Scientist: The target is an RNase H type-1 domain-containing protein from Eubacteriales: MRVDIYITSQFTGRVTRGHGVYGIVLVTEINGKKYAKAHMAGWNDISYQKLSARAVVDAIQCMNTSAQVVIHLDNAYAEHMAKKGSADGNAYSELWSTFYKKSKEMEQVKVERCSKHEYTEYLHQRMRERQYTVTCVPIHLHN

The starting minibinder is: MEVLSIRKRNKGGLDEVILVARDDESGRIYEFILAYRRKDGKVYVRLLYAVDMKTGNTLSDELAEKFEDEAERYAKEFLRRN

Predicted structure:
Amino acid sequence: MRVDIYITSQFTGRVTRGHGVYGIVLVTEINGKKYAKAHMAGWNDISYQKLSARAVVDAIQCMNTSAQVVIHLDNAYAEHMAKKGSADGNAYSELWSTFYKKSKEMEQVKVERCSKHEYTEYLHQRMRERQYTVTCVPIHLHN
Amino acid sequence: MEVLSIRKRNKGGLDEVILVARDDESGRIYEFILAYRRKDGKVYVRLLYAVDMKTGNTLSDELAEKFEDEAERYAKEFLRRN
């Protein structure tokens, strides 16, 4: 079984601290029928790298069976880390290790760069309509 | 920083600047990856991440922030000429 995962994200602010949202669409086709599932999440007071890692982890954790997975990423950092295969010596190693562990449960995981896909406008519209939950980092972490 | 190389890259429809530079203080060489776009004659640039070229590791948030403004300035200047 093949599953295509499409990720679209938006981030505003400085690389270490900003506001972001990502949308995820998982698509599979069984016997000519197409099945799709969407997930979205927003985050305040988050770094660009952390947001990007959360998006990829959330995406792969939606998998509940082994499959051939192709992840279509809109983000160079996430592509770099997903292909690297090890987070040793890198920030957010717990998040990336979660991704690598889940990826090993899959038959195959491929990562490709894609800035625009057939779900881009759908996800952008849900973002404009605020159809997602926002998670905030406690302020005391900055003091 | 001392700029060693700078170039544009388009991958998967994403416009990027790849800036390789030496940090004057540490002597370390970093590769900075920045997103860019052009709109209404203006150039917008954002640092995405950087890599320590000796170790292959991405820079921590704190270290990346140290270079963020300077890296974005060099990328903007390059894009205005190219």
């Amino acid at each position: 079984m093949r599953v295509d995962i499409y990720i679209t994200s938006q981030f505003t602010g400085r690389v270490t601290r900003g506001h972001g949202v990502y949308g995820i669409v998982l698509v599979t086709e069984i016997n000519g029928k197409k099945y799709a599932k969407a997930h979205m999440a927003g985050w305040n007071d988050i770094s660009y790298q952390k947001l990007s890692a959360r998006a990829v982890v959330d995406a792969i954790q939606c998998m509940n069976t082994s499959a051939q997975v192709v992840i279509h990423l809109d983000n160079a950092y996430a592509e770099h880390m997903a292909k690297k295969g090890s987070a040793d010596g890198n920030a957010y190693s717990e998040l990336w290790s979660t991704f690598y562990k889940k990826s090993k449960e899959m038959e195959q995981v491929k990562v490709e760069r894609c800035s625009k896909h057939e779900y881009t406008e759908y996800l952008h519209q849900r973002m404009r309509e605020r159809q997602y939950t926002v998670t905030c980092v406690p302020i005391h972490l900055h003091n | 920083m001392e700029v060693l190389s700078i170039r544009k890259r388009n991958k998967g429809g994403l416009d990027e600047v790849i800036l390789v530079a030496r940090d004057d203080e540490s002597g370390r060489i970093y590769e900075f990856i920045l997103a860019y776009r052009r709109k209404d004659g203006k150039v917008y640039v954002r640092l995405l991440y950087a890599v320590d070229m000796k170790t292959g590791n991405t820079l921590s948030d704190e270290l990346a922030e140290k270079f963020e403004d300077e890296a974005e300035r060099y990328a903007k200047e390059f894009l205005r000429r190219n």

All structures and outcomes here are computed predictions, untested by experiment.

In the first trial, which way does p.Leu14Phe + p.Asp61Thr push binding?

Colleague: Downward, by prediction, so the starting design remains the baseline. On the binder's second strand, Phe14 rests against target Cys114 in place of Arg113. In its helix, Thr61 keeps the aspartate's hydrogen bond to target Tyr92 but loses the one to Ser47. Either change could be responsible.

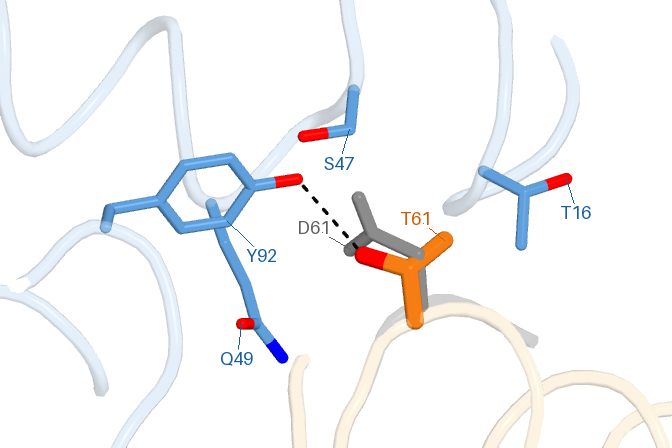
Binder p.Asp61Thr is shown with the old side chain gray, the new one orange, and target Thr16, Ser47, Gln49 and Tyr92 blue. Dashes in these pictures mark polar contacts in a single prediction; the text follows the consensus of the predictions, so the two can differ.

Scientist: Can you tell me whether p.Leu14Ser damages the interface?

Colleague: No, it likely benefits binding, and becomes the baseline. Leucine lies against target Asp74, Arg113 and Ser115, whereas serine only grazes them. Less contact doesn't itself explain a gain, but a small polar residue may suit these polar neighbors better than a greasy one.

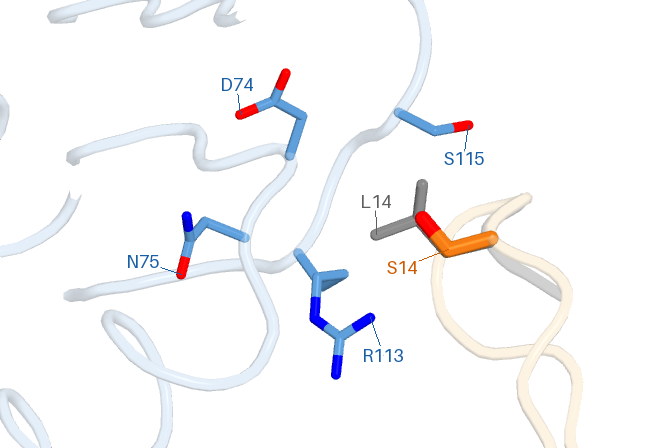
Binder p.Leu14Ser is shown near target Asp74, Arg113 and Ser115.

Scientist: Does p.Gly12Ile + p.Leu47Phe + p.Leu48Trp hurt or help?

Colleague: It is predicted to hurt, and is dropped. On the binder's fourth strand, Phe47 gains packing against target Val15, and Trp48 reaches Ala76 as well as Tyr48. But the loop's Ile12 loses glycine's backbone hydrogen bonds to target Ser115. Perhaps that loop needs glycine's flexibility, or the strand is overcrowded.

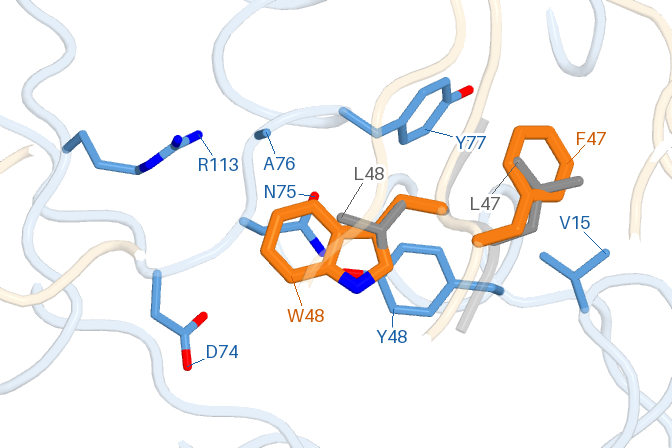
Binder p.Leu47Phe + p.Leu48Trp is shown near target Val15, Tyr48 and Ala76.

Scientist: Is p.Gly13Leu + p.Glu16Gln + p.Glu68Gln likely to be harmful?

Colleague: Yes, likely very harmful, so the baseline stands. Neutralizing binder Glu16, on the second strand, and Glu68, in the helix, removes their salt bridges to target Arg113 and Arg14 respectively. Binder Leu13 also loses the backbone bond to target Ser115. Glutamine can hydrogen-bond but cannot balance an arginine's charge, which may contribute.

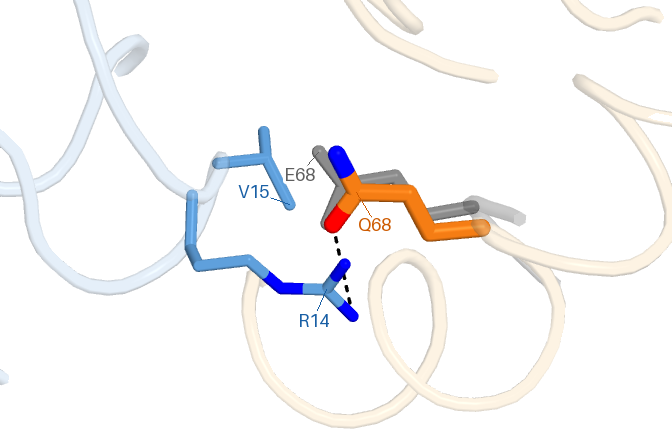
Binder p.Glu68Gln is shown beside target Arg14 and Val15.

Scientist: Where does p.Leu48Ser + p.Asn57Tyr take binding?

Colleague: Upward in the prediction, making this the baseline. Binder Ser48 trades packing against target Tyr48 for a hydrogen bond to the Tyr77 backbone. In a binder loop, Tyr57 still covers target Gly89 and Asn90, though without asparagine's hydrogen bond. Binder Gly56 gains a backbone bond to target Lys84. Neither change can take sole credit.

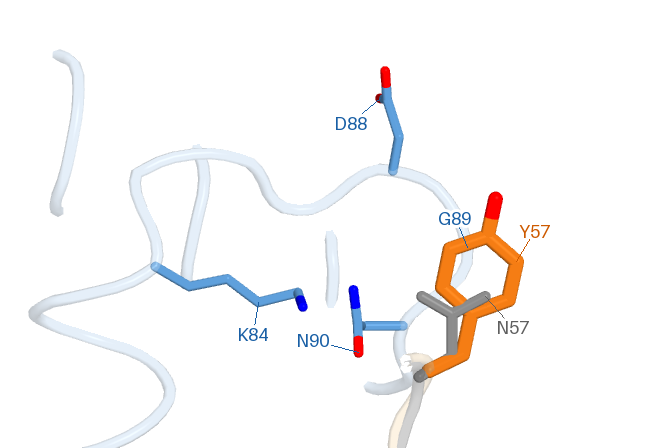
Binder p.Asn57Tyr is shown near target Lys84, Gly89 and Asn90.

Scientist: Would p.Ser14Asp + p.Val51Asn + p.Asp69Arg damage the interface?

Colleague: Yes, binding likely suffers greatly, and we keep the baseline. Binder Asp14 gains a salt bridge to target Arg113, while Asn51, like valine, only brushes target His80. In the binder's helix, Arg69 replaces a salt bridge to target Arg14 with a like-charge encounter. That repulsion is a plausible culprit, though it isn't tested alone.

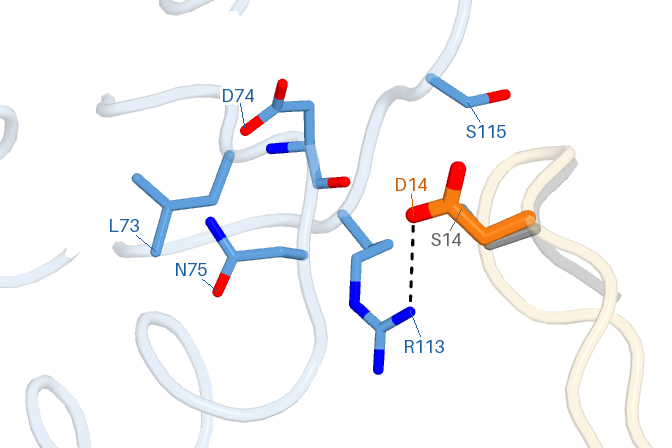
Binder p.Ser14Asp is shown near target Asp74, Arg113 and Ser115.

Scientist: Say whether p.Lys11Tyr + p.Glu65Asn hurts or helps.

Colleague: It hurts badly in the prediction, and isn't kept. Tyr11, on the binder's first strand, offers target Glu79 a hydrogen bond where lysine makes a salt bridge. The helix's Asn65 similarly trades a salt bridge for a hydrogen bond to target Arg14. Neutral partners may be poor substitutes, though the changes can't be separated.

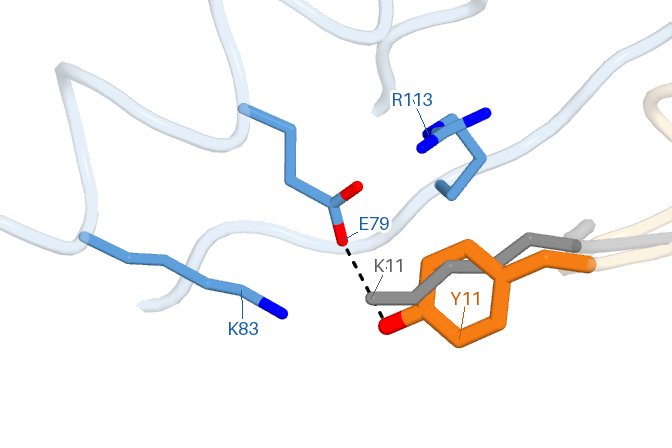
Binder p.Lys11Tyr is shown near target Glu79, Lys83 and Arg113.

Scientist: Is p.Lys11Glu + p.Glu16Trp + p.Gly56Ala likely to harm binding?

Colleague: Yes, likely severely, so the baseline stays. Binder Glu11 abandons target Glu79 and pairs with Arg113, while binder Trp16 exchanges its Arg113 salt bridge for packing there and on target Ala76. Binder Ala56 retains the backbone bond to target Lys84. Arg113 still has an acidic partner, so leaving Glu79 unpaired may matter.

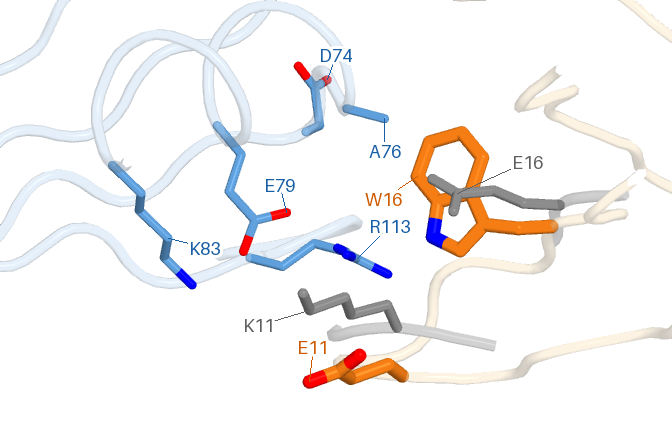
Binder p.Lys11Glu + p.Glu16Trp is shown near target Ala76, Glu79 and Arg113.

Scientist: In which direction does p.Ser48Gly + p.Tyr49Phe + p.Ala64Leu push binding?

Colleague: Upward, as modelled, and all three enter the baseline. Binder Gly48 gives up serine's hydrogen bond, and Phe49 keeps tyrosine's packing against target Ala76, Tyr77 and His80. The helix's Leu64 rests on target Val15 and Gln49, where alanine hardly reaches Val15. Binder Leu59 and Asp61 also gain hydrogen bonds to that glutamine. A snugger fit may outweigh binder Glu65 losing its bonds to target Arg14 and Thr16.

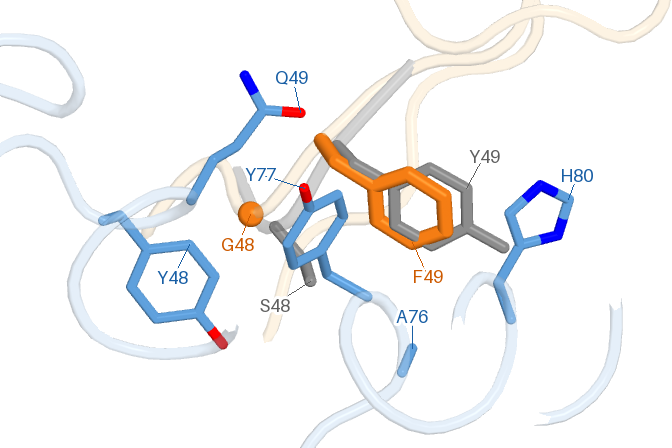
Binder p.Ser48Gly + p.Tyr49Phe is shown near target Tyr48, Gln49, Tyr77 and His80.

Scientist: Can you say whether p.Lys11Leu + p.Gly13Leu + p.Asp61Asn damages the interface?

Colleague: Yes, binding likely suffers, so these are discarded. Binder Leu11 loses the bridge to target Glu79 and makes no lasting contact. Leu13 keeps its backbone bond to target Ser115, but neighboring Gly12 lets go. Binder Asn61 still bonds to target Tyr92, but no longer to Ser47 or Gln49. Any of these losses could contribute.

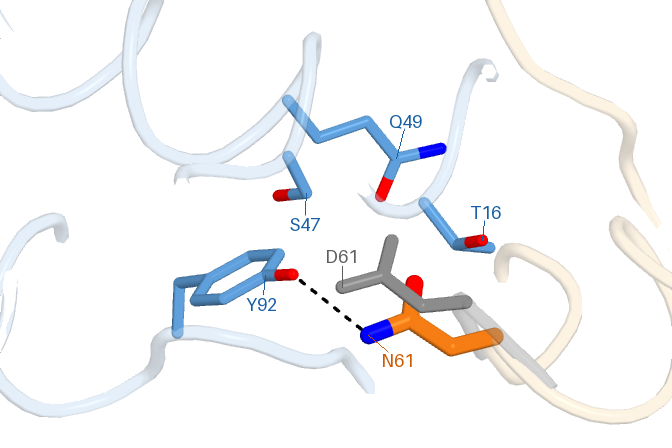
Binder p.Asp61Asn is shown near target Ser47, Gln49 and Tyr92.

Scientist: Does p.Glu16Arg + p.Arg46Ile + p.Glu65Asp help or hurt?

Colleague: It is expected to hurt greatly, leaving the baseline in place. Binder Arg16 puts positive charge beside target Arg113, its former salt-bridge partner. On the fourth strand, Ile46 cannot make arginine's hydrogen bond to the target's Gly13 backbone, and binder Lys11 loses target Glu79. Binder Asp65 restores bonds to target Arg14 and Thr16, apparently without compensating.

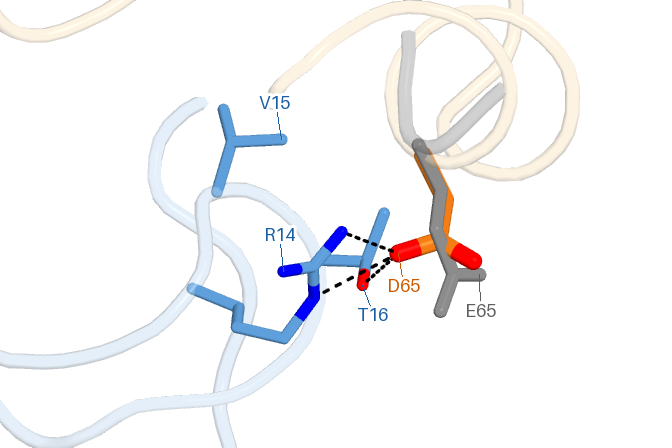
Binder p.Glu65Asp is shown beside target Arg14, Val15 and Thr16.

Scientist: Is p.Phe49Leu likely to be harmful?

Colleague: No, likely neutral, and the baseline keeps phenylalanine. Leucine covers the same target residues, Ala76, Tyr77 and His80, suggesting that this helical patch needs hydrophobic cover but not necessarily a ring.

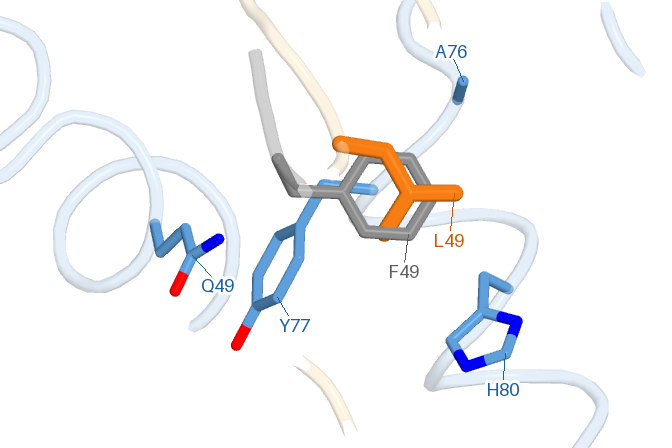
Binder p.Phe49Leu is shown against target Ala76, Tyr77 and His80.

Scientist: Which way does p.Arg46Glu + p.Glu65Tyr + p.Asp69Glu move binding?

Colleague: Downward, by prediction, so none is adopted. Binder Glu69 preserves the bridge to target Arg14, and Tyr65 adds packing on that arginine as binder Glu68 loses it. Binder Glu46 loses the bond to target Gly13 and has no stable contact. That bond may matter, though both replacements of Arg46 come with other changes.

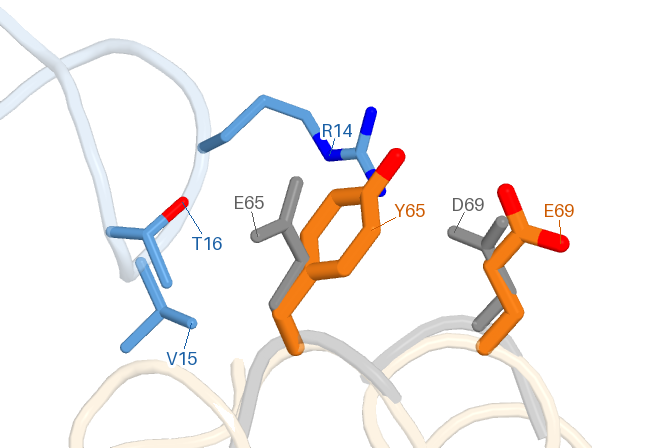
Binder p.Glu65Tyr + p.Asp69Glu is shown near target Arg14 and Thr16.

Scientist: Would p.Gly48Phe damage the interface?

Colleague: Yes, binding likely suffers greatly, and glycine stays. Binder Phe48 presses against target Tyr48, which glycine only skims. No lost contact explains the drop. I infer that a large ring fits poorly here, consistent with the earlier tryptophan trial.

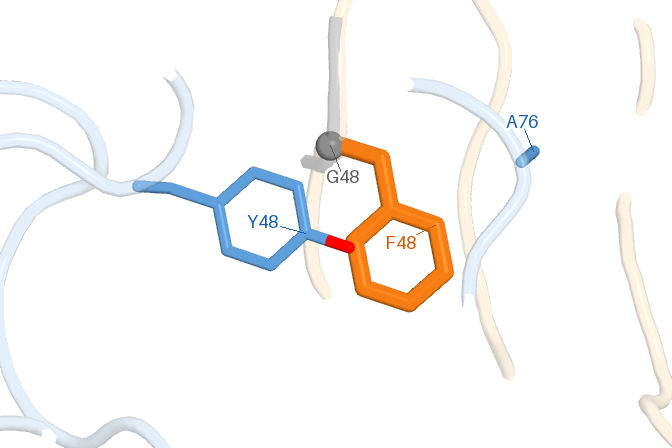
Binder p.Gly48Phe is shown near target Tyr48 and Ala76.

Scientist: Say whether p.Gly48Val + p.Phe49Leu hurts or helps.

Colleague: Neither, in the prediction, so the baseline holds. Binder Leu49 covers the usual patch, and Val48 nestles against target Tyr48, Ala76 and Tyr77, with a backbone bond to Gln49. Binder Leu59 and Asp61 lose their bonds to that glutamine, and Asp61 also loses target Ser47. Since Leu49 alone is neutral, a modest side chain seems tolerable at 48.

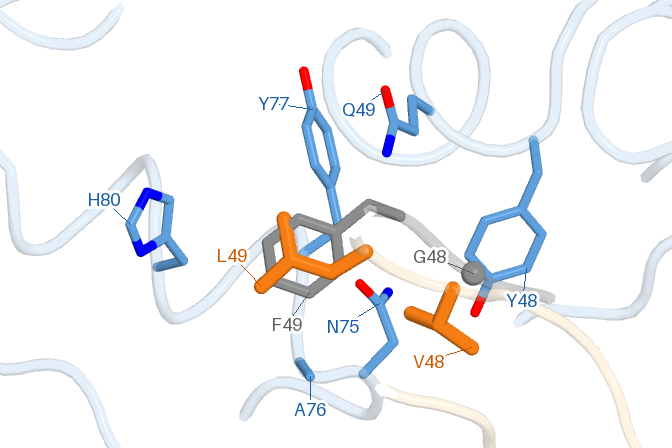
Binder p.Gly48Val + p.Phe49Leu is shown near target Tyr48, Ala76, Tyr77 and His80.

Scientist: Is p.Asp61Glu likely to harm binding?

Colleague: No, it is likely neutral, and aspartate is retained. The longer acid loses the hydrogen bond to target Gln49 but keeps those to Ser47 and Tyr92. A carboxylate may be what suits these hydroxyls, since threonine and asparagine both lose Ser47.

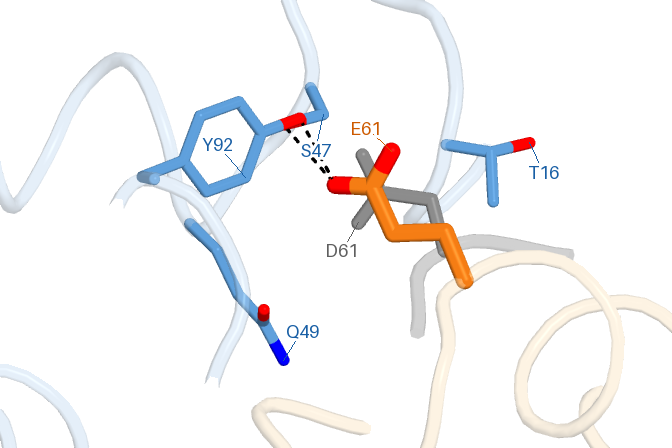
Binder p.Asp61Glu is shown near target Thr16, Ser47, Gln49 and Tyr92.

Scientist: In which direction does p.Phe49Tyr + p.Gly56Asp push binding?

Colleague: Nowhere much, as modelled, so the baseline is unchanged. Binder Tyr49 packs as phenylalanine does. Asp56 keeps the backbone bond to target Lys84 and adds a salt bridge to it, without evident benefit.

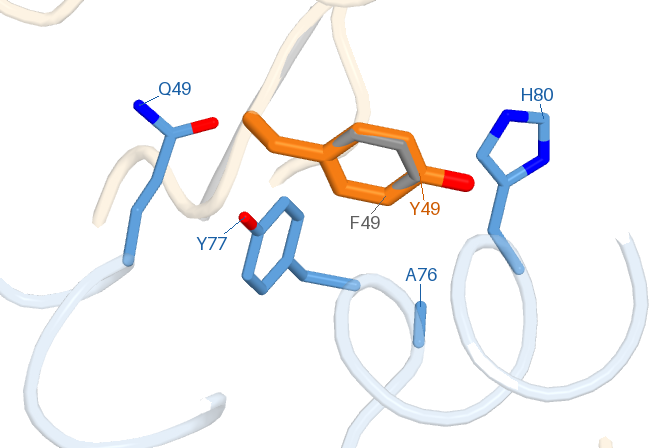
Binder p.Phe49Tyr is shown against target Ala76, Tyr77 and His80.

Scientist: Which design comes out best overall?

Colleague: The one from the ninth trial, carrying p.Leu14Ser + p.Leu48Gly + p.Tyr49Phe + p.Asn57Tyr + p.Ala64Leu relative to the start. It is predicted to bind far better, with a confidently modelled interface. Its sequence is: MEVLSIRKRNKGGSDEVILVARDDESGRIYEFILAYRRKDGKVYVRLGFAVDMKTGYTLSDELLEKFEDEAERYAKEFLRRN

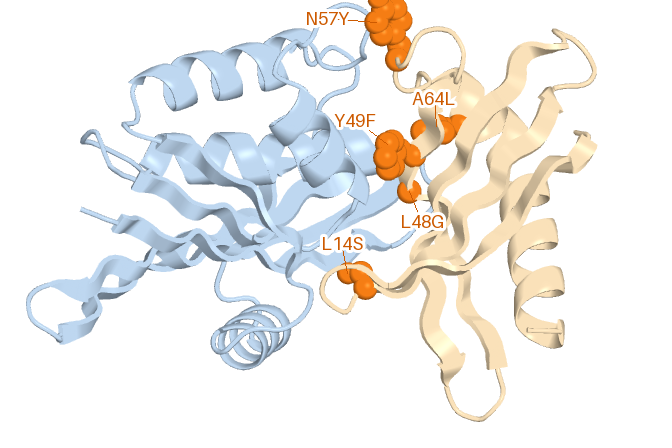
The final complex shows the target in pale blue and the binder in pale orange, with side chains that differ from the start as orange spheres.

Scientist: What does this target want from a binder?

Colleague: The predictions favor complementary charges: binder Lys11 facing target Glu79, binder Glu16 facing target Arg113, and acids at binder 68 and 69 facing target Arg14. They favor an acid at binder 61 for target Ser47 and Tyr92, binder Arg46 for the target's Gly13 backbone, and glycines at binder 12 and 13 beside target Ser115. Binder 49 suits phenylalanine, tyrosine or leucine over target Ala76, Tyr77 and His80, while binder Leu64 covers target Val15 and Gln49, and binder Tyr57 covers target Gly89 and Asn90.

Much of this is inferred from grouped changes. The clearest single-change evidence favors serine over leucine at binder 14 and glycine over phenylalanine at 48. The predictions argue against large rings at 48, positive charges facing the target's arginines, and assuming that extra contact means a better design.